# Mutations in a helical minibinder against a Sphingobium DUF736 protein

The site on this DUF736 domain-containing protein from Sphingobium poses a mixed chemical problem. Exposed nonpolar side chains and loop backbone lie among several arginines, so a binder has to cover a greasy surface while accommodating positive charges and backbone groups that otherwise bond to water.

Target sequence: MHIGKFRKVIGGYAGRLQTLSLDLDIRVLPAGRKASATAPDWHVVLARGDARIDVGCGWTRTSDKAGPFIALLLDCPSFSRPLRANLMRSDRNPADHALLWSRSLPRPREAQP

Starting design, an 89-residue minibinder: SSRAEEERRIARRIEELLRRFRALAERGYPNAREALRQFREAFRRLRAGEGVEDEEERYRELRELLEDMSEFINHLESLAAEEEAAAAQ

Here is the predicted structure of the unmutated complex.
């Protein structure tokens, strides 16, 4: 599911996340020096305001089929659970990126009314 | 204020922000070094009028670039401060 449009900017990515309940202007910016190999490569923050609000983090990953992308984890006190989405480069315009959301793997179908 | 006066204010702001990027680059933050190079090139292009149709568009693009630059340097400085605080413990 496409939930945002982003573009490459100096220092990272800038874009808008839009869902039924969210309409956020966000930035994906480099993290500091990593404390461990699993530490995030990116911070996700709200754009343009008096105060910066950290809303998540990200990791650079590589897909065998899609090539490099950024796996984002977004979370804040108003979320009932973290939002996972991938920031993927557009094939048509390399400056354009799409934020793609997908649900977890299907749960086993088992039901006993 | 006149257009010339506003352009001088922007130039001072650019130089101030570039000094902050240079300081981080000298401390070994590679994101600051690359950003410094890219911001300098972007400002050069806008001063030359490249990629804009008129002076009002050029001015708008210049202000947006300054805001992006300010946002990014604030972020990098926050990261640097956090690293120094952690190292001091």
């Amino acid at each position: 599911m496409h939930i945002g449009k982003f573009r490459k900017v100096i220092g990272g990515y800038a874009g808008r996340l839009q869902t039924l309940s969210l309409d956020l202007d966000i930035r994906v910016l480099p993290a500091g020096r990593k404390a461990s190999a699993t530490a995030p490569d990116w911070h996700v923050v709200l754009a343009r305001g008096d105060a910066r609000i950290d809303v998540g983090c990200g990791w650079t990953r590589t897909s065998d089929k899609a090539g490099p992308f950024i796996a984002l984890l977004l979370d804040c006190p108003s979320f009932s659970r973290p939002l996972r989405a991938n920031l993927m480069r557009s094939d048509r315009n390399p400056a354009d990126h799409a934020l793609l959301w997908s649900r977890s793997l299907p749960r086993p179908r088992e039901a006993q009314p | 204020s006149s257009r010339a006066e506003e352009e001088r204010r922007i130039a001072r702001r650019i130089e101030e922000l570039l000094r902050r990027f240079r300081a981080l680059a000298e401390r070994g933050y590679p994101n600051a070094r690359e950003a410094l190079r890219q911001f300098r090139e972007a400002f050069r292009r806008l001063r030359a009028g490249e990629g804009v149709e008129d002076e009002e568009e050029r001015y708008r693009e210049l202000r947006e670039l300054l805001e992006d630059m300010s946002e990014f340097i604030n972020h990098l400085e926050s990261l640097a401060a956090e690293e120094e605080a952690a190292a001091a413990q």

All structures and outcomes here reflect how a computational model sees the interface, and none comes from an experiment. The binder faces the target with helices 2 and 3. Each variant adds one mutation to the running best, initially the starting design, and is compared with it.

## A35→N

A35→N is predicted to weaken binding greatly and is not kept. A35, on binder helix 2, only grazes target I10, and with asparagine there the binder has no reliable placement. A larger, polar side chain may fit poorly so close to the isoleucine.

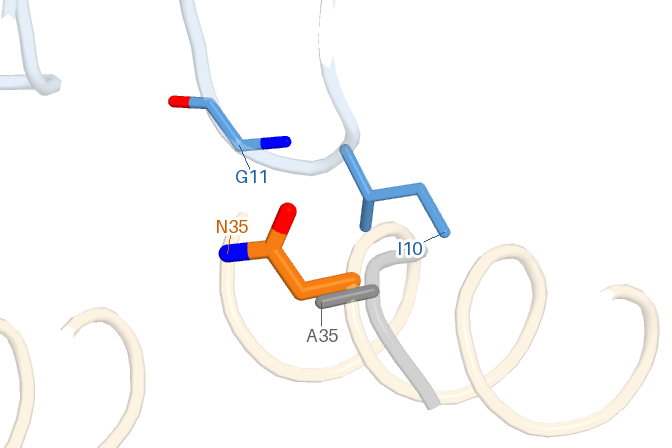
A35→N is overlaid on the earlier pose near target I10 and G11, with the old side chain gray, the new one orange and target residues blue. Here and below, any dashes link polar atoms that lie close in one sampled model; some don't hold up in repeat predictions, and the text doesn't count them.

## H75→M

The H75→M variant is predicted to bind much more weakly. H75, on binder helix 3, rests against target L29 and H43 and hydrogen-bonds to the backbone of P30. Methionine cannot donate that bond, which may be why the modelled complex becomes uncertain.

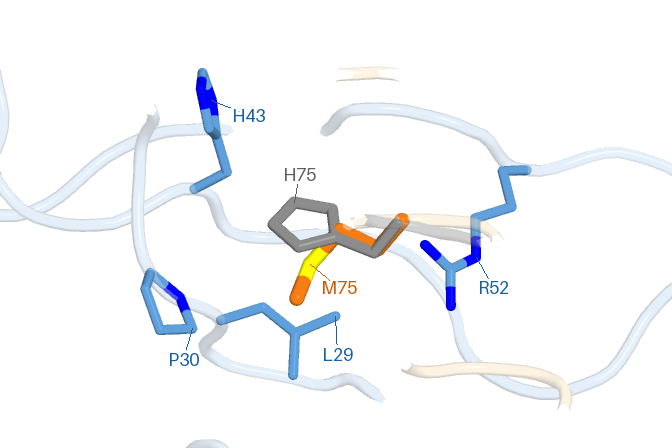
H75→M is overlaid on the earlier pose among target L29, P30, H43 and R52.

## Q38→W

With Q38→W, predicted binding weakens sharply. The glutamine on helix 2 lies against target I10, whereas the tryptophan variant has no dependable binding geometry. Although an aromatic ring could in principle cover an isoleucine, this one may be too bulky for the space.

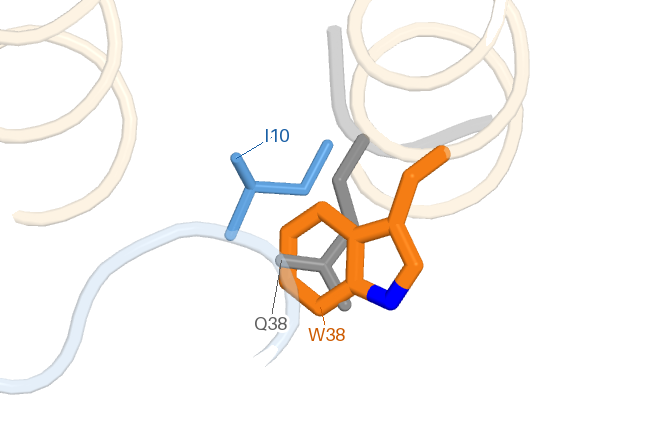
Q38→W is shown beside target I10.

## E83→N

E83→N is predicted to weaken binding by a wide margin. From helix 3, the glutamate lies along target R33, pairs with its charge and hydrogen-bonds to its backbone. Asparagine is shorter and neutral, so the loss of reach and charge plausibly explains why no convincing complex emerges.

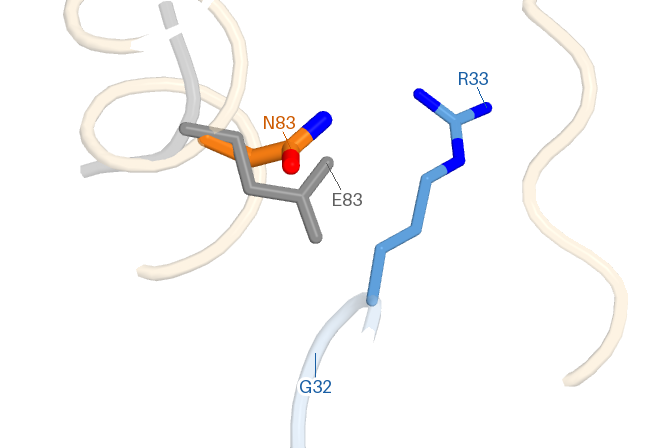
E83→N is overlaid on the earlier pose next to target G32 and R33.

## Q38→Y

The Q38→Y variant is predicted to bind far more weakly. The glutamine's contact with target I10 again gives way to an unresolved interface. Tyrosine and tryptophan fare alike, suggesting that this position suits a slim, flexible side chain better than a rigid ring.

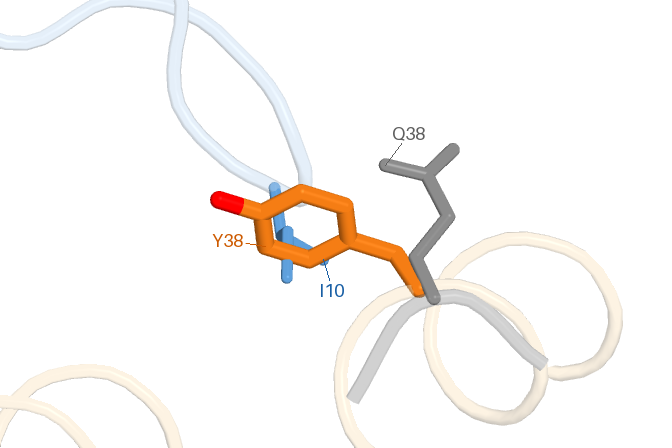
Q38→Y is overlaid on the earlier pose beside target I10.

## H75→W

Much weaker binding is predicted for H75→W, and the starting design remains the running best. No trustworthy arrangement replaces histidine's contacts with target L29, P30 and H43. Together with the methionine result, this suggests a need for a compact ring with a well-placed hydrogen-bond donor.

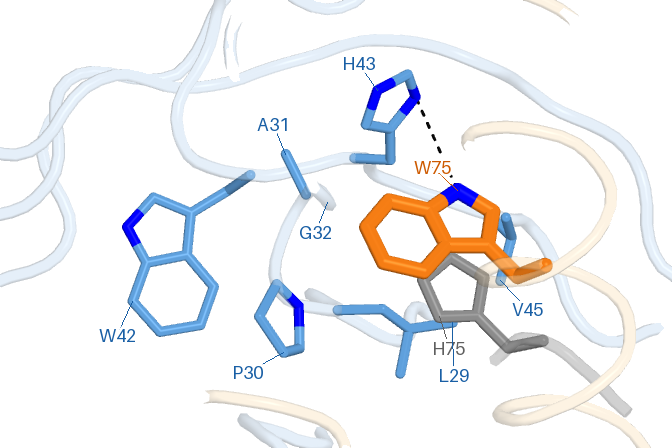
H75→W is shown with nearby target residues, including L29, P30, W42 and H43.

## N31→E

N31→E is predicted to strengthen binding greatly, and this variant becomes the running best. The asparagine on helix 2 touches target P30, while the glutamate has no persistent target contact.

Elsewhere, binder D68 gains a salt bridge to target R27, binder E71 trades its own bridge to R27 for packing, and binder F72 reaches target I10. Binder L79 loses target G32, and binder E83 loses its bond to the backbone of target R33. The interface may settle differently as a whole, but the mutated residue's own contacts do not explain the gain.

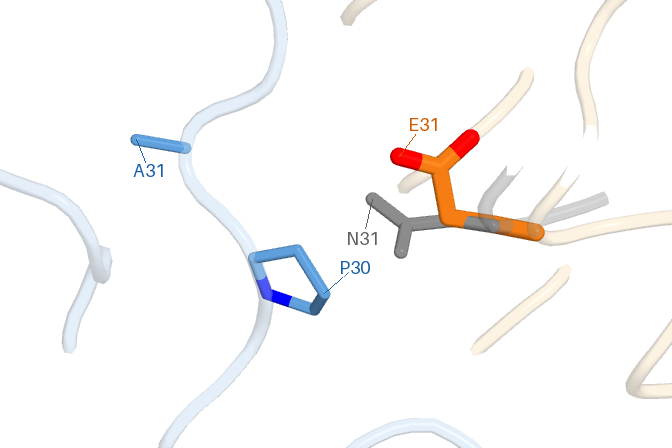
N31→E is shown near target P30 and A31.

## D68→K

The D68→K variant is predicted to bind much more weakly. The aspartate on helix 3 forms salt bridges with target R7 and R27 and touches V9. Lysine would bring a positive charge to those arginines, and repulsion probably explains why the binder can no longer be positioned with confidence.

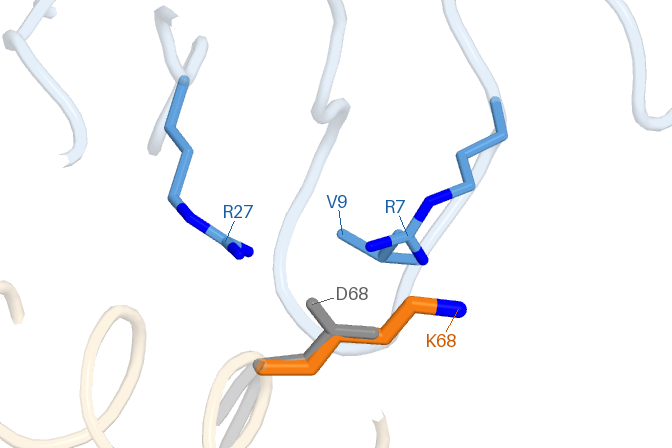
D68→K is overlaid on the earlier pose facing target R7, V9 and R27.

## L79→Q

L79→Q is predicted to weaken binding. The leucine on helix 3 makes nonpolar contact with target A31, whereas glutamine hydrogen-bonds to that residue's backbone. Binder M69 and F72 also lose target I10, although binder F39 gains it. The new bond apparently does not repay the lost packing.

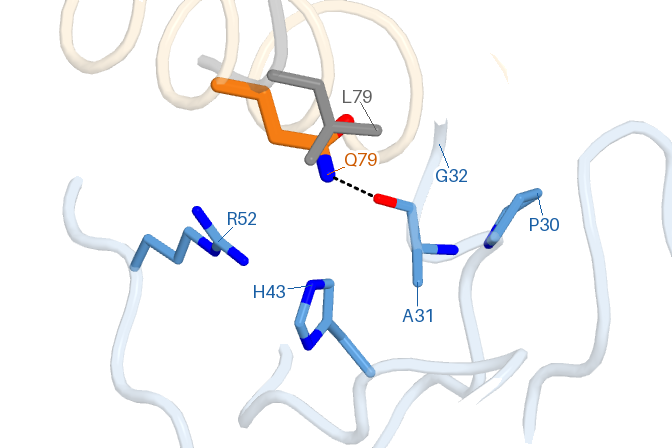
L79→Q is shown with target P30, A31, G32, H43 and R52.

## F72→M

For F72→M, the prediction is far weaker binding. The phenylalanine on helix 3 covers target I10, G11 and P30, and methionine retains only G11 and P30. Binder M69 also loses target I10 as binder F39 gains it, and the salt bridge to target R27 passes from binder D68 to E71. A flexible, unbranched chain may hold this loop less firmly.

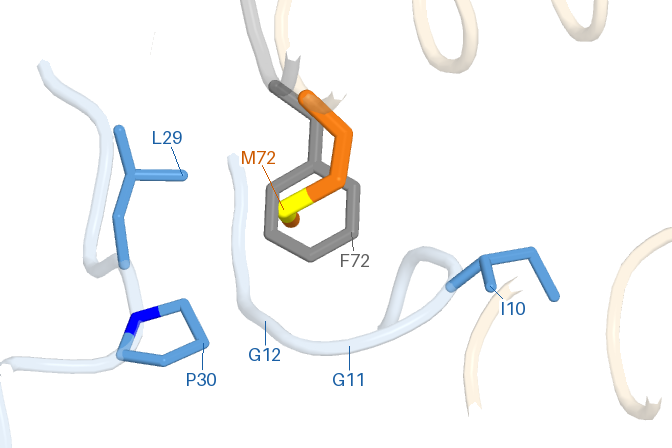
F72→M is shown against target I10, G11, G12, L29 and P30.

## I73→P

I73→P is predicted to weaken binding severely. Binder I73 has no lasting contact with the target, yet its replacement leaves the complex poorly defined. Proline lacks the backbone amide hydrogen that a helix uses, so it probably distorts helix 3 in the middle of the binding surface.

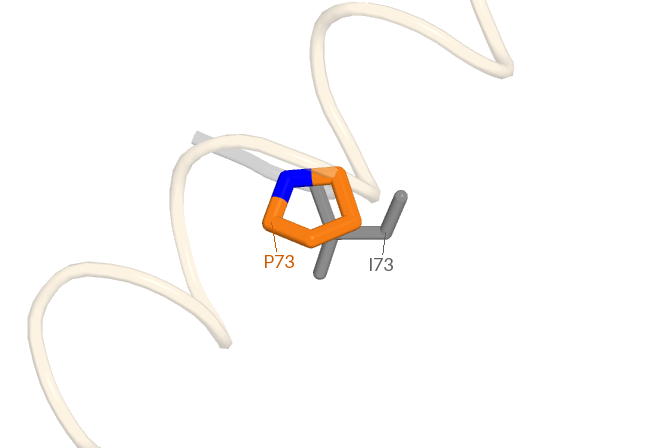
I73→P is shown with no target residue near enough to be drawn.

## M69→R

The M69→R variant is predicted to bind far more weakly. The methionine on helix 3 leans on target I10, and with arginine no credible bound arrangement appears. A charged group is likely to be costly beside this nonpolar side chain, and the target's arginines may add repulsion.

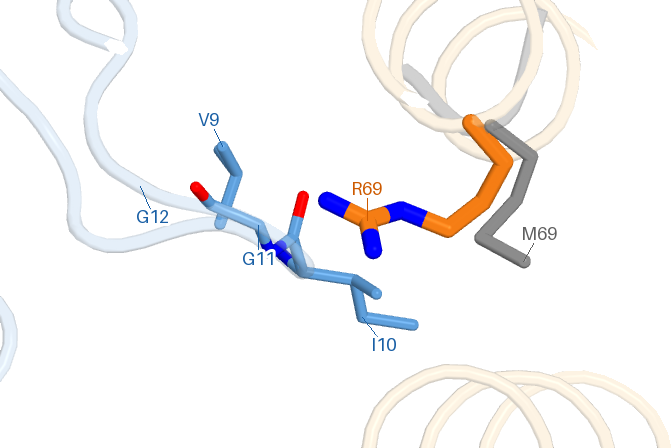
M69→R is overlaid on the earlier pose near target V9, I10, G11 and G12.

## D68→E

Weaker binding is predicted for D68→E. Glutamate keeps the salt bridge to target R7 and the contact with V9, and adds a hydrogen bond to the I10 backbone, but gives up R27. Binder E71 bridges to that arginine instead, binder L65 reaches target I10, and binder E64 loses target R7. Since the charge is unchanged, the extra length seems to disturb the pairing of acids with arginines.

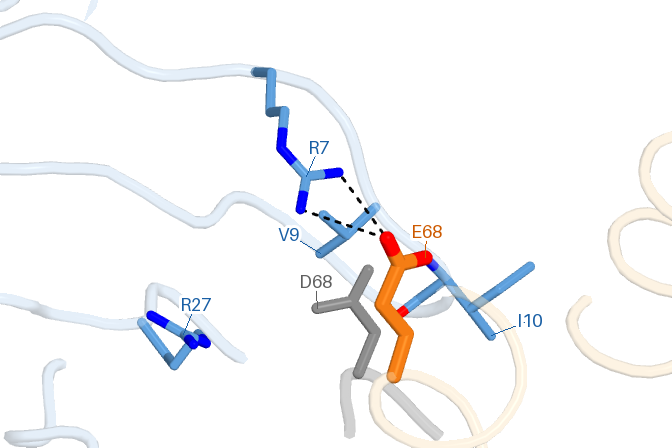
D68→E is shown with target R7, V9, I10 and R27.

## F39→R

F39→R is predicted to weaken binding greatly, so the running best still carries only N31→E. Binder F39, on helix 2, just brushes target I10, and the arginine variant cannot be placed reliably. So slight a contact hardly explains the loss. The new charge may be unwelcome near I10, or the ring may help hold the binder's helices together.

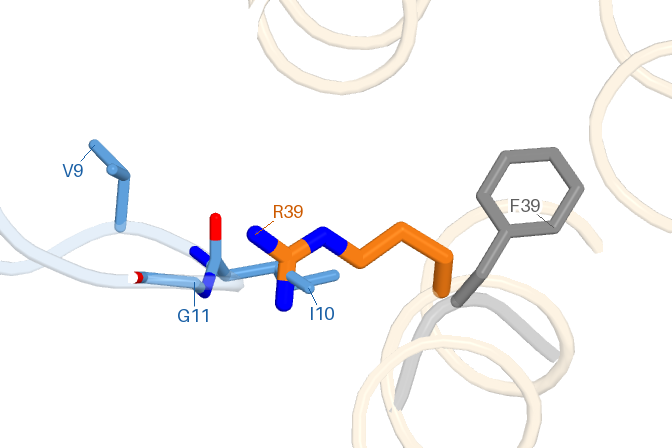
F39→R is overlaid on the earlier pose near target V9, I10 and G11.

## E71→V

The E71→V variant is predicted to bind more tightly and becomes the running best. At this stage the glutamate on helix 3 lies against target R27 without a salt bridge. Valine keeps that packing and adds target A47, suggesting that a small nonpolar group serves better than an unpaired acid. In addition, binder F72 meets target L29, binder S78 meets target R52, and binder E83 gains a salt bridge to target R33.

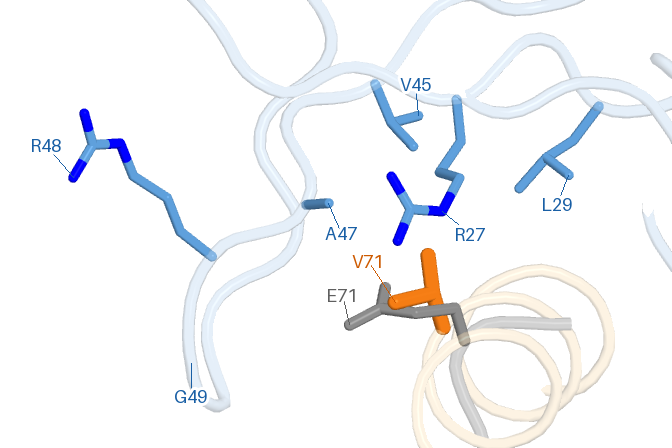
E71→V is shown with nearby target residues, including R27, L29, V45 and A47.

## F72→L

F72→L is predicted to strengthen binding and joins N31→E and E71→V in the running best. Leucine keeps target I10 and G11 while releasing L29 and P30, and binder E31 now touches target P30. Leucine and phenylalanine both reach I10 where methionine does not, so fit against this residue may matter more than the total surface covered.

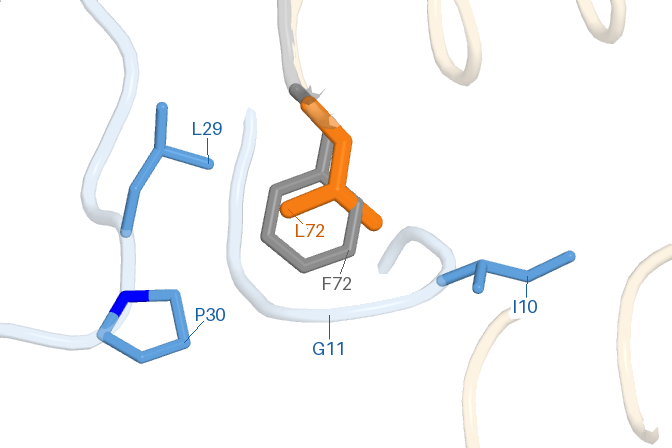
F72→L is shown against target I10, G11, L29 and P30.

## M69→D

With M69→D, the binder is predicted to bind much more weakly. Aspartate still touches target I10, as methionine does, and binder V71 gains contact with target A47, so the contacts alone do not explain the drop. Because arginine also fares badly here, the likely cause is the cost of pressing either charge against a nonpolar surface.

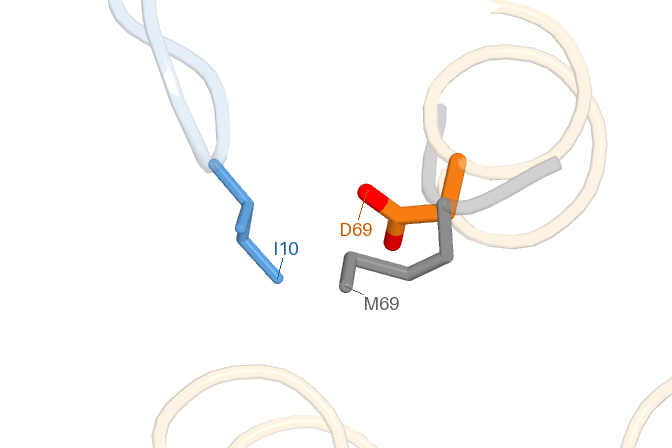
M69→D is shown beside target I10.

## L72→S

L72→S is predicted to weaken binding sharply, and leucine is retained. Serine gives up target I10 and G11 and finds no stable partner on the target. Binder M69 loses target I10 and binder E64 loses target R7, while binder F39 and V71 pick up target I10 and L29, respectively. Serine is probably too small and polar to cover the loop.

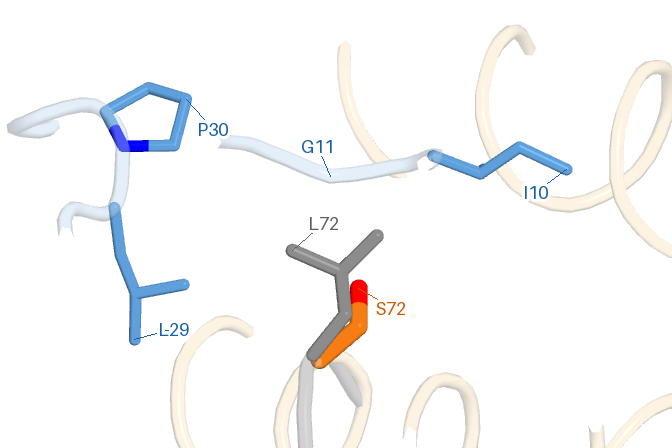
L72→S is shown with target I10, G11, L29 and P30.

## The design with N31→E, E71→V and F72→L

The best design overall carries N31→E, E71→V and F72→L. It is predicted to bind far more tightly than the starting design, and its interface is modelled with confidence.

Final sequence: SSRAEEERRIARRIEELLRRFRALAERGYPEAREALRQFREAFRRLRAGEGVEDEEERYRELRELLEDMSVLINHLESLAAEEEAAAAQ

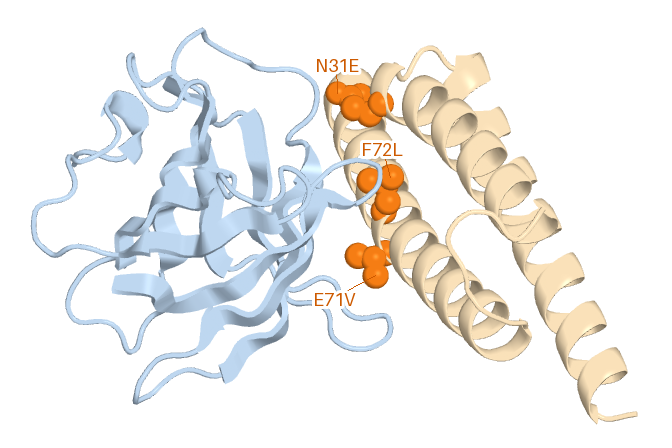
The whole final complex is shown with the target pale blue, the binder pale orange and the side chains that differ from the start as orange spheres.

## What this target wants from a binder

The predictions favor an intact helix 3 that carries most of the interface, with nonpolar residues in the middle and acids on either side. Binder M69 and L72 cover target I10, with support from Q38 on helix 2. Binder V71 lies against target R27, and binder L79 against target A31. Among these sits binder H75, whose compact ring combines packing with hydrogen bonds to target R52 and the P30 backbone.

Acids are favored where they can pair with arginine: binder E64 with target R7, the short binder D68 with target R7 and R27, and binder E83 with target R33. Glutamate is also preferred to asparagine at binder position 31, although the reason is unclear.

On the binder, the predictions argue against aromatic bulk at 38, charge at 39 or 69, and polar replacements at 35, 72 or 79. They also disfavor methionine at 72, methionine or tryptophan at 75, a longer or positive side chain at 68, a short neutral one at 83, and proline within helix 3.